Researcher: The surface this antibody Fv covers is a patch of strands and loops, with a short acidic stretch of helix, on an Elusimicrobiota bacterium protein containing an S-adenosyl-l-methionine hydroxide adenosyltransferase C-terminal domain.

The target is: MTLQNFSYEIKKLGNKKIVVGKYLFSDSFGNIITSLPEEVLNKNKIERYYLTICYKNKPMFKAKIKKCYADVKEKEFLAYVNSIGYIEVAINKANAYEFLKNKIDLTSSEFWLVYE

The starting design, numbered sequentially along each chain, is: VH: DVQLQESGPSLVKPSQTLSLTCSVTGDSVATDYWSWIRKFPGNRLEYMGYVRTERRIAYNPSLKSRISITRDTSKNQYYLDLNSVTTEDTATYYCANTRRNYWGQGTLVTVSA VL: DIVLTQSPATLSVTPGNSVSLSCRASQSIKFLLHWYQQKSHESPRLLIKAASTRMSGIPSRFSGSGSGTDFTLSINSVETEDFGMYFCQQVIQTPFTFGGGTKLEIK

Computed backbone of the complex, before any changes:
Amino acid sequence: MTLQNFSYEIKKLGNKKIVVGKYLFSDSFGNIITSLPEEVLNKNKIERYYLTICYKNKPMFKAKIKKCYADVKEKEFLAYVNSIGYIEVAINKANAYEFLKNKIDLTSSEFWLVYE
Amino acid sequence: DVQLQESGPSLVKPSQTLSLTCSVTGDSVATDYWSWIRKFPGNRLEYMGYVRTERRIAYNPSLKSRISITRDTSKNQYYLDLNSVTTEDTATYYCANTRRNYWGQGTLVTVSA
Amino acid sequence: DIVLTQSPATLSVTPGNSVSLSCRASQSIKFLLHWYQQKSHESPRLLIKAASTRMSGIPSRFSGSGSGTDFTLSINSVETEDFGMYFCQQVIQTPFTFGGGTKLEIK
């Protein structure tokens, strides 16, 4: 059984294809590791993507995909490829898990990767 | 082509600081995770730590009081400093980005009086 | 720290035969295990990421399986260039510890 074969799916949203991932786990800093592997990104255009955190089919939060962690304002969502090659969601100078756990159920949420 | 190259002394005396440089070409140290890993005699590998940004650094707890990993984005280099070395620190030191499978050649550092 | 126990420590094989290498974690690491090969006088090379995903350029005779605490690297029909050390590494939490290695050698 290969867990990675079921980690994401492709859906259509109007004319666009989006890549839909799931919550995997949170790290000790409260960052959210998604099931979206780096391979779904066009490496040369990584900053043209954004990530929408969706709960019950409603877009709740939006994170820009960044190469460099320091380019966002305090308390702003960001996303990036983490040390194990998955898209990770953080809030600058805050704990993303603690912020989100009181607003949505992460285990039933989706992470929509959208290319602009 | 991405290349990593370790440089620094091959011999360090006990109690001194081991300082190594990793020079990176073909990719930027300003993004992603850049690690130091060492291999002891007897083929045991130890993950020493990584740097991503000044706020995103992780060290092996066994080394935490002695280790510093830093970077210089203008030179596209990152560094290992290991203080107060002993003969137990004799190892081959690799700089690496392991998920991208980028490795230096490794540099043997011997700690000896 | 998460301890990875690799077995056997040494595996002697005649080229053409198939082998399995074991890695066991002291606690669940889900599927977050990497397999590396290191030949004499070379740097380590990542073969399999995330338990079962073969890296680009790695021959199809290498495969990985397992999740939780028990993981296996399989080499179908070992070739002479496959001899060397094999290490597993967990990547769920820092420090990203390695197993003690399995030496694959010619019988």

Where do they meet?

Modeller: All the structures and binding outcomes here are computed, and none is measured. Heavy-chain Tyr33 rests on target Asn82 and Ser83, while light-chain Leu32, Val91 and Ile92 together cover target Phe25 and Ile84. Heavy-chain Arg99 and light-chain Lys49 form salt bridges with target Glu38 and Glu39, respectively.

Researcher: With that as the baseline, what do heavy-chain R56F and light-chain S52Q do together?

Modeller: Predicted affinity is lower. In the baseline, Arg56 in CDR-H2 only grazes target Asn31 and Tyr80, while Ser52 in CDR-L2 hydrogen-bonds to target Gln4. The mutant cannot be placed reliably, and either mutation could be responsible.

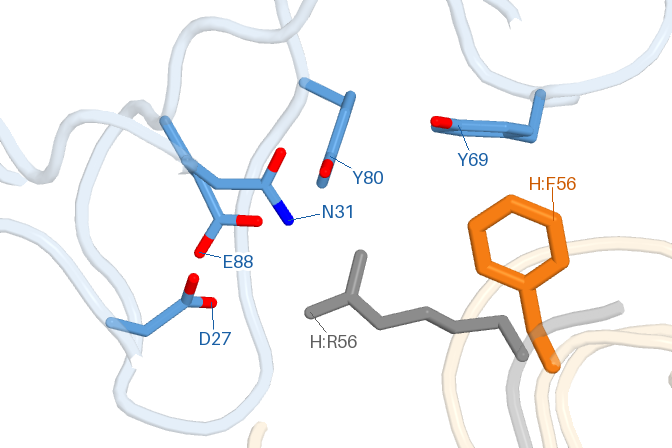
Heavy-chain R56F is overlaid on the baseline pose, old side chain gray and new orange, with target Asn31, Tyr80 and their neighbours blue. These views use one predicted model apiece and draw its polar contacts as dashes; a bond that most other predictions lack is treated as absent in the text.

Researcher: What about heavy-chain A30F with light-chain K30P?

Modeller: That pair is predicted to bind worse. Ala30 in CDR-H1 brushes target Cys68, and Lys30 in CDR-L1 hydrogen-bonds to the backbone of target Leu24. Phenylalanine might crowd its site or proline might distort its loop, but no dependable pose settles this.

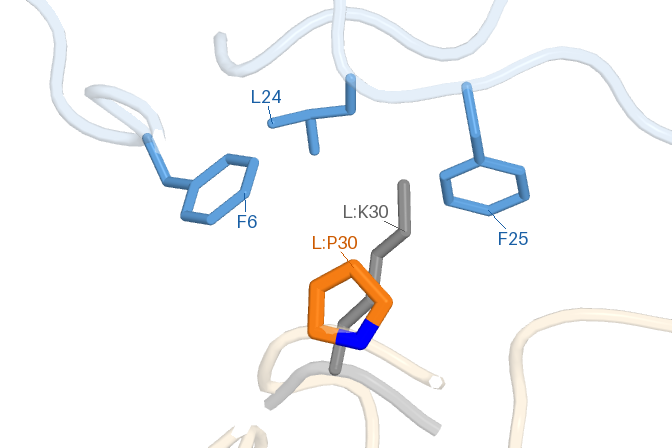
Light-chain K30P is shown with target Phe6, Leu24 and Phe25.

Researcher: And heavy-chain T31S with heavy-chain R52Y?

Modeller: The modelled interface deteriorates. Thr31 in CDR-H1 lies against target Lys67, while Arg52 in CDR-H2 touches target Tyr80 and hydrogen-bonds to the target backbone at Lys67 and Val81. Those contacts may be lost without compensation, though the mutant's placement is uncertain.

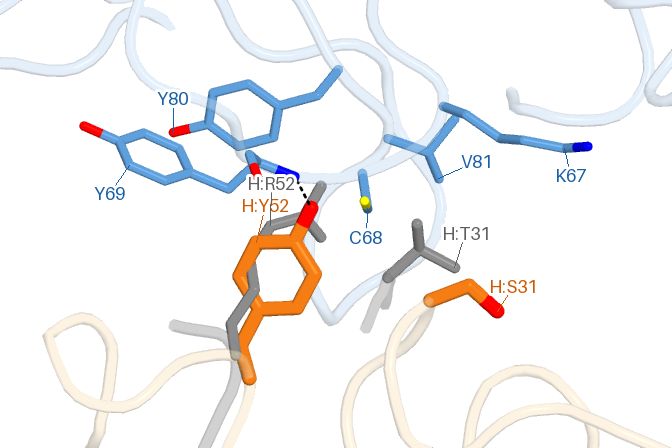
Heavy-chain T31S and R52Y appear with target Lys67, Tyr80 and Val81.

Researcher: How does light-chain A50Q fare?

Modeller: It brings a predicted loss. Ala50 in CDR-L2 sits just within reach of target Gln4 and Tyr86. There may be too little room for glutamine, but its contacts are unresolved.

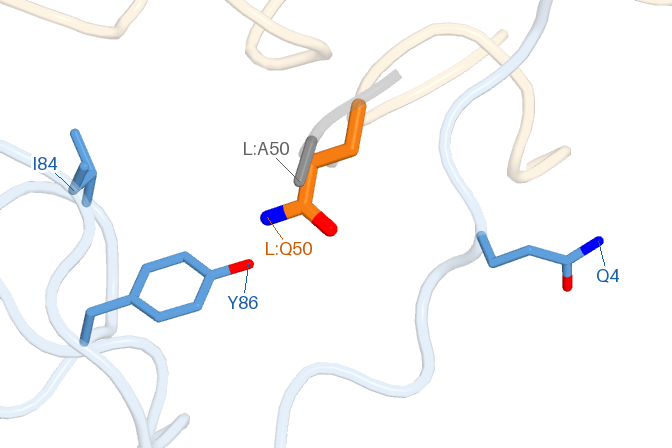
Light-chain A50Q is drawn with target Gln4, Ile84 and Tyr86.

Researcher: What happens with light-chain K30I?

Modeller: Predicted affinity is about the same, so the baseline stands. The hydrogen bond to target Leu24 gives way to a faint contact with target Phe6, which suggests that bond is dispensable.

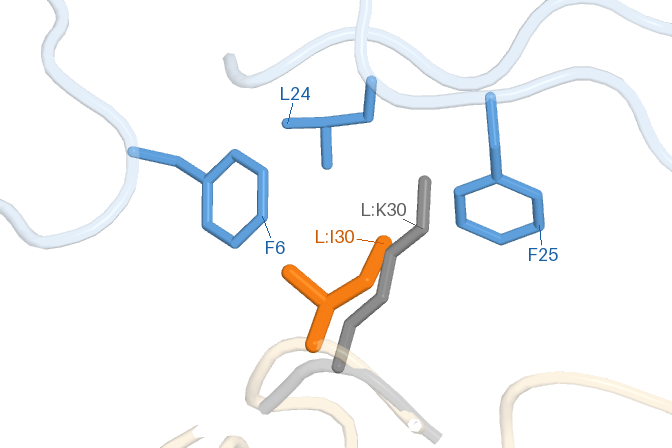
Light-chain K30I appears with target Phe6, Leu24 and Phe25.

Researcher: And light-chain V91T with light-chain I92V?

Modeller: The predicted loss is large. These CDR-L3 residues normally lie against target Ile84 and Phe25, respectively. Threonine adds polarity and valine removes a carbon, so either could weaken the hydrophobic packing, though no reliable pose shows it.

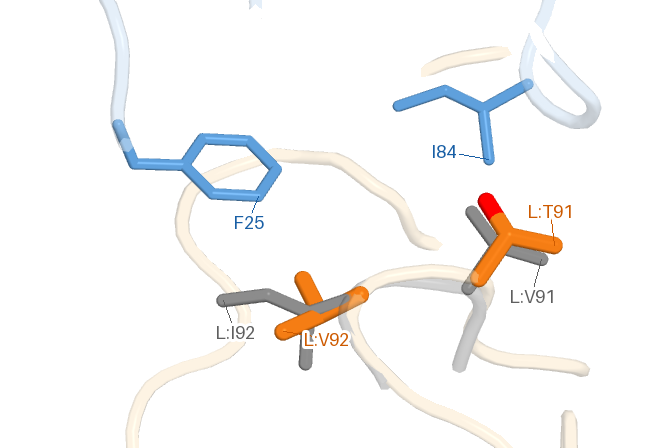
Light-chain V91T and I92V are overlaid on the baseline pose with target Phe25 and Ile84.

Researcher: What does light-chain V91S do alone?

Modeller: It is predicted to bind far worse, and its placement is uncertain. Serine is smaller and more polar than valine, so I infer that target Ile84 needs a nonpolar partner here.

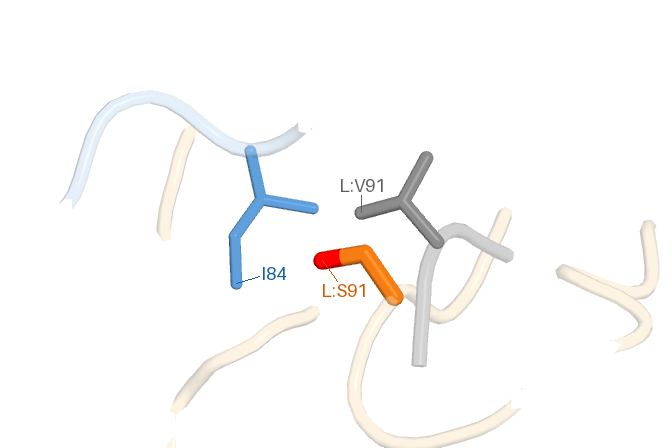
Light-chain V91S is shown with target Ile84.

Researcher: How about heavy-chain Y33K?

Modeller: Predicted affinity is much lower. The ring of Tyr33 in CDR-H1 offers a broad face to target Asn82 and Ser83. A flexible, charged lysine probably cannot supply that surface, although where it would sit is unclear.

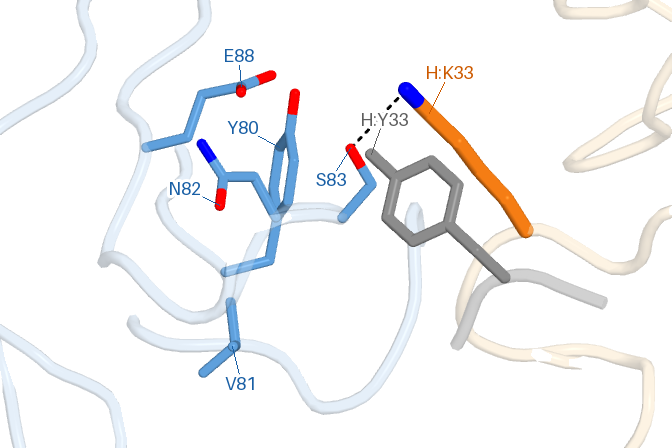
Heavy-chain Y33K is drawn with target Tyr80, Asn82 and Ser83.

Researcher: And light-chain F96R?

Modeller: The modelled interface improves, and this mutant becomes the baseline. Phe96 in CDR-L3 hardly reaches target Ser83, whereas arginine hydrogen-bonds to it, plausibly a better match for a polar residue. The pose also shifts, bringing heavy-chain Tyr50 onto target Ser83 and light-chain Leu32 onto target Tyr86, so the new bond may be only part of the reason.

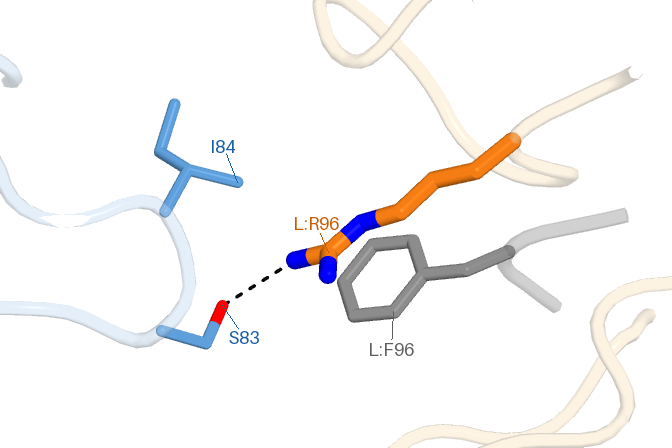
Light-chain F96R appears with target Ser83 and Ile84.

Researcher: What comes of heavy-chain Y33F with heavy-chain T53N?

Modeller: Predicted binding hardly changes, and neither is kept. Heavy-chain Phe33 lacks the hydrogen bond that tyrosine now makes to the backbone of target Val81, but stays on Asn82 and Ser83 and adds Tyr80. Asn53 in CDR-H2 skims target Tyr69, where threonine has no steady contact. Heavy-chain Arg99 gains target Val81, while heavy-chain Tyr50 leaves Ser83.

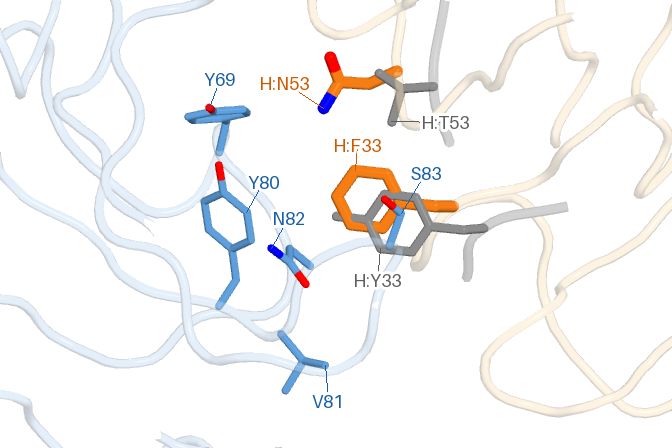
Heavy-chain Y33F and T53N are shown with target Tyr69 and Tyr80 through Ser83.

Researcher: And heavy-chain Y33F by itself?

Modeller: Predicted affinity holds level, leaving the baseline in place. The bond to target Val81 is again traded for packing against Tyr80, and heavy-chain Tyr50 loses target Ser83. Taken with the lysine mutant, this suggests the ring matters more than its hydroxyl.

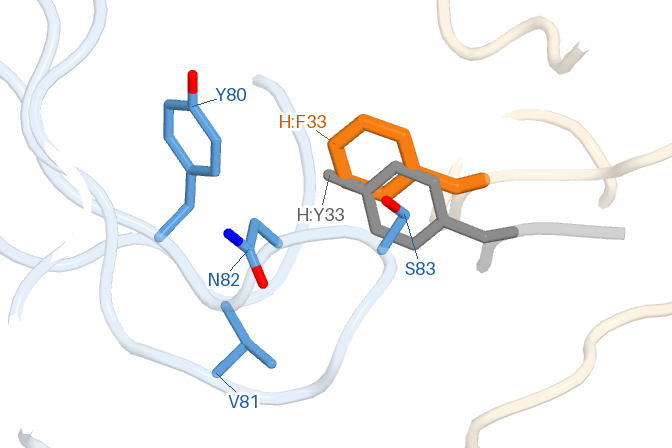
Heavy-chain Y33F is drawn with target Tyr80 through Ser83.

Researcher: What about heavy-chain R56K?

Modeller: It is predicted to bind about equally well and is not carried forward. In the shifted baseline, heavy-chain Arg56 lies against target Tyr69 and Tyr80, hydrogen-bonds to Tyr80 and forms a salt bridge with Glu88. Lysine keeps only the Tyr69 contact, so the others may add little net benefit.

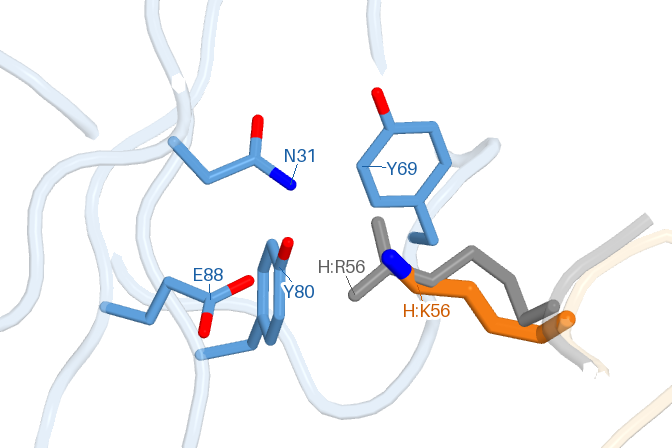
Heavy-chain R56K appears with target Tyr69, Tyr80 and Glu88.

Researcher: How does heavy-chain R56D fare with light-chain K49Y?

Modeller: The modelled interface deteriorates sharply, with no trustworthy pose. Aspartate would put a negative charge near target Glu88, and tyrosine removes the salt bridge from light-chain framework Lys49 to target Glu39. Both plausibly suit these acidic sites poorly, but their effects cannot be separated.

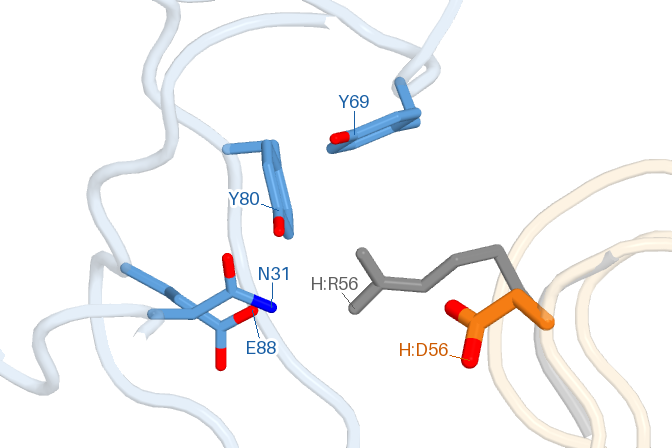
Heavy-chain R56D is overlaid on the baseline pose with target Tyr69, Tyr80 and Glu88.

Researcher: And heavy-chain Y33F with heavy-chain R52F?

Modeller: Predicted affinity is higher, and both join the baseline. Heavy-chain position 52 exchanges its hydrogen bond to the backbone of target Lys67 for packing against Tyr69 and Tyr80, while Phe33 behaves as before. Since Y33F alone is neutral, R52F appears decisive, perhaps through ring-to-ring contact. The earlier R52Y mutant also offers a ring, but it includes T31S and predates the pose shift, so the comparison is unclear. Elsewhere, heavy-chain Ala58 gains target Phe29 and light-chain Lys30 gains target Phe6, while heavy-chain Tyr50 and light-chain Leu32 lose target Ser83 and Tyr86, respectively.

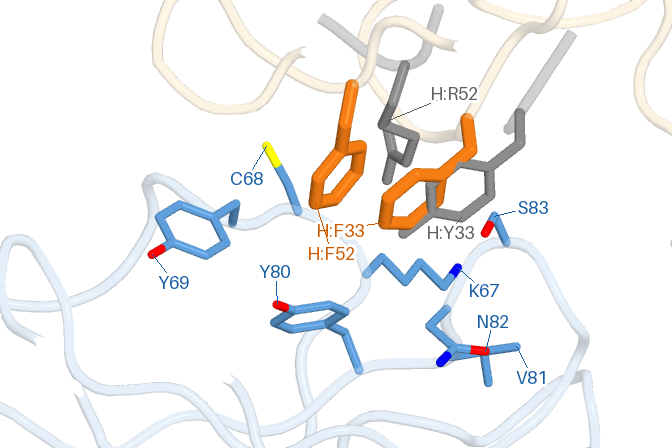
Heavy-chain Y33F and R52F are shown with target Lys67, Tyr69 and Tyr80 through Ser83.

Researcher: What do heavy-chain R56Q and light-chain K30I do?

Modeller: There is no clear predicted change, so the baseline stays. Glutamine gives up arginine's current salt bridges with target Asp27 and Glu88, remains against Phe29, and hydrogen-bonds to Asn31, Tyr69, Tyr80 and Glu88. Isoleucine keeps target Phe6 but loses the Leu24 bond. Light-chain Ala50 gains target Tyr86, while heavy-chain Arg99 loses its backbone bond to target Asn82 and its contact with Ile84. These changes may roughly cancel.

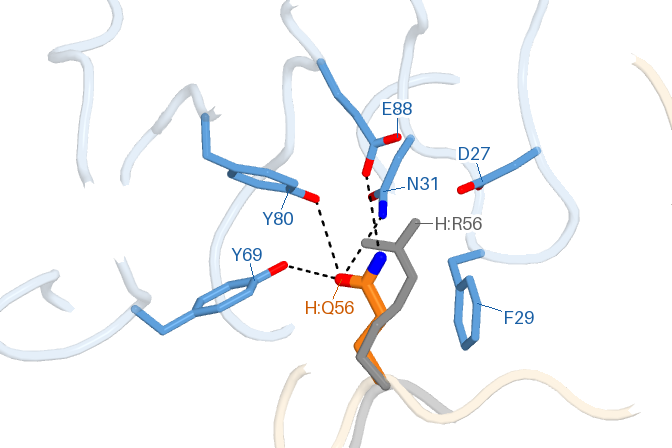
Heavy-chain R56Q is drawn with target Asp27, Phe29, Asn31, Tyr69, Tyr80 and Glu88.

Researcher: And heavy-chain R56Q with heavy-chain A58L?

Modeller: That gives a predicted gain, and both are kept. Glutamine makes the same hydrogen bonds, and leucine in CDR-H2 replaces alanine against target Phe29, probably burying more of the ring. Heavy-chain Tyr50 regains target Ser83, while light-chain Ala50 and heavy-chain Arg99 change as in the previous mutant. The comparison points toward leucine, but no mutant isolates it.

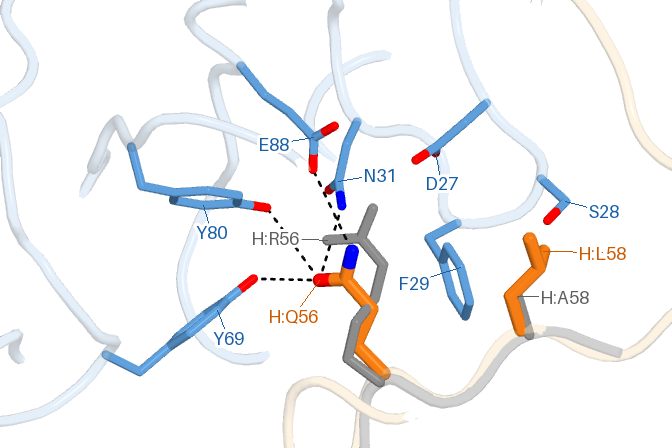
Heavy-chain R56Q and A58L appear with target Phe29, Asn31, Tyr69, Tyr80 and Glu88.

Researcher: Which design is best overall?

Modeller: That last one, carrying light-chain F96R and heavy-chain Y33F, R52F, R56Q and A58L. It is predicted to bind far better than the start, and its interface is modelled with confidence.

Its sequence is: VH: DVQLQESGPSLVKPSQTLSLTCSVTGDSVATDFWSWIRKFPGNRLEYMGYVFTERQILYNPSLKSRISITRDTSKNQYYLDLNSVTTEDTATYYCANTRRNYWGQGTLVTVSA VL: DIVLTQSPATLSVTPGNSVSLSCRASQSIKFLLHWYQQKSHESPRLLIKAASTRMSGIPSRFSGSGSGTDFTLSINSVETEDFGMYFCQQVIQTPRTFGGGTKLEIK

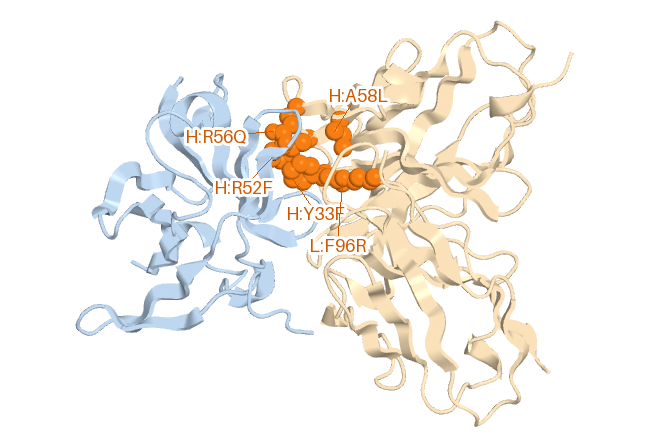
The whole final complex shows the target in pale blue, the binder in pale orange and the side chains that differ from the start as orange spheres.

Researcher: So what does this target want from a binder?

Modeller: The predictions favor nonpolar side chains at light-chain 91 and probably 92, covering target Ile84 and Phe25, and an arginine at light-chain 96 that hydrogen-bonds to target Ser83. On the heavy chain, they favor an aromatic ring at 33 over target Asn82 and Ser83, and phenylalanine at 52 against target Tyr69 and Tyr80. They also favor glutamine at heavy-chain 56 paired with leucine at 58, serving the target's polar groups around Glu88 and its Phe29 ring. Heavy-chain Arg99 and light-chain Lys49 retain their salt bridges to the acidic helix, though neither is tested alone.

They argue against lysine at heavy-chain 33, small polar residues at light-chain 91 and glutamine at light-chain 50. Aspartate or phenylalanine at heavy-chain 56, proline at light-chain 30 and tyrosine at light-chain 49 also warrant caution, although their predicted losses come only from paired mutations.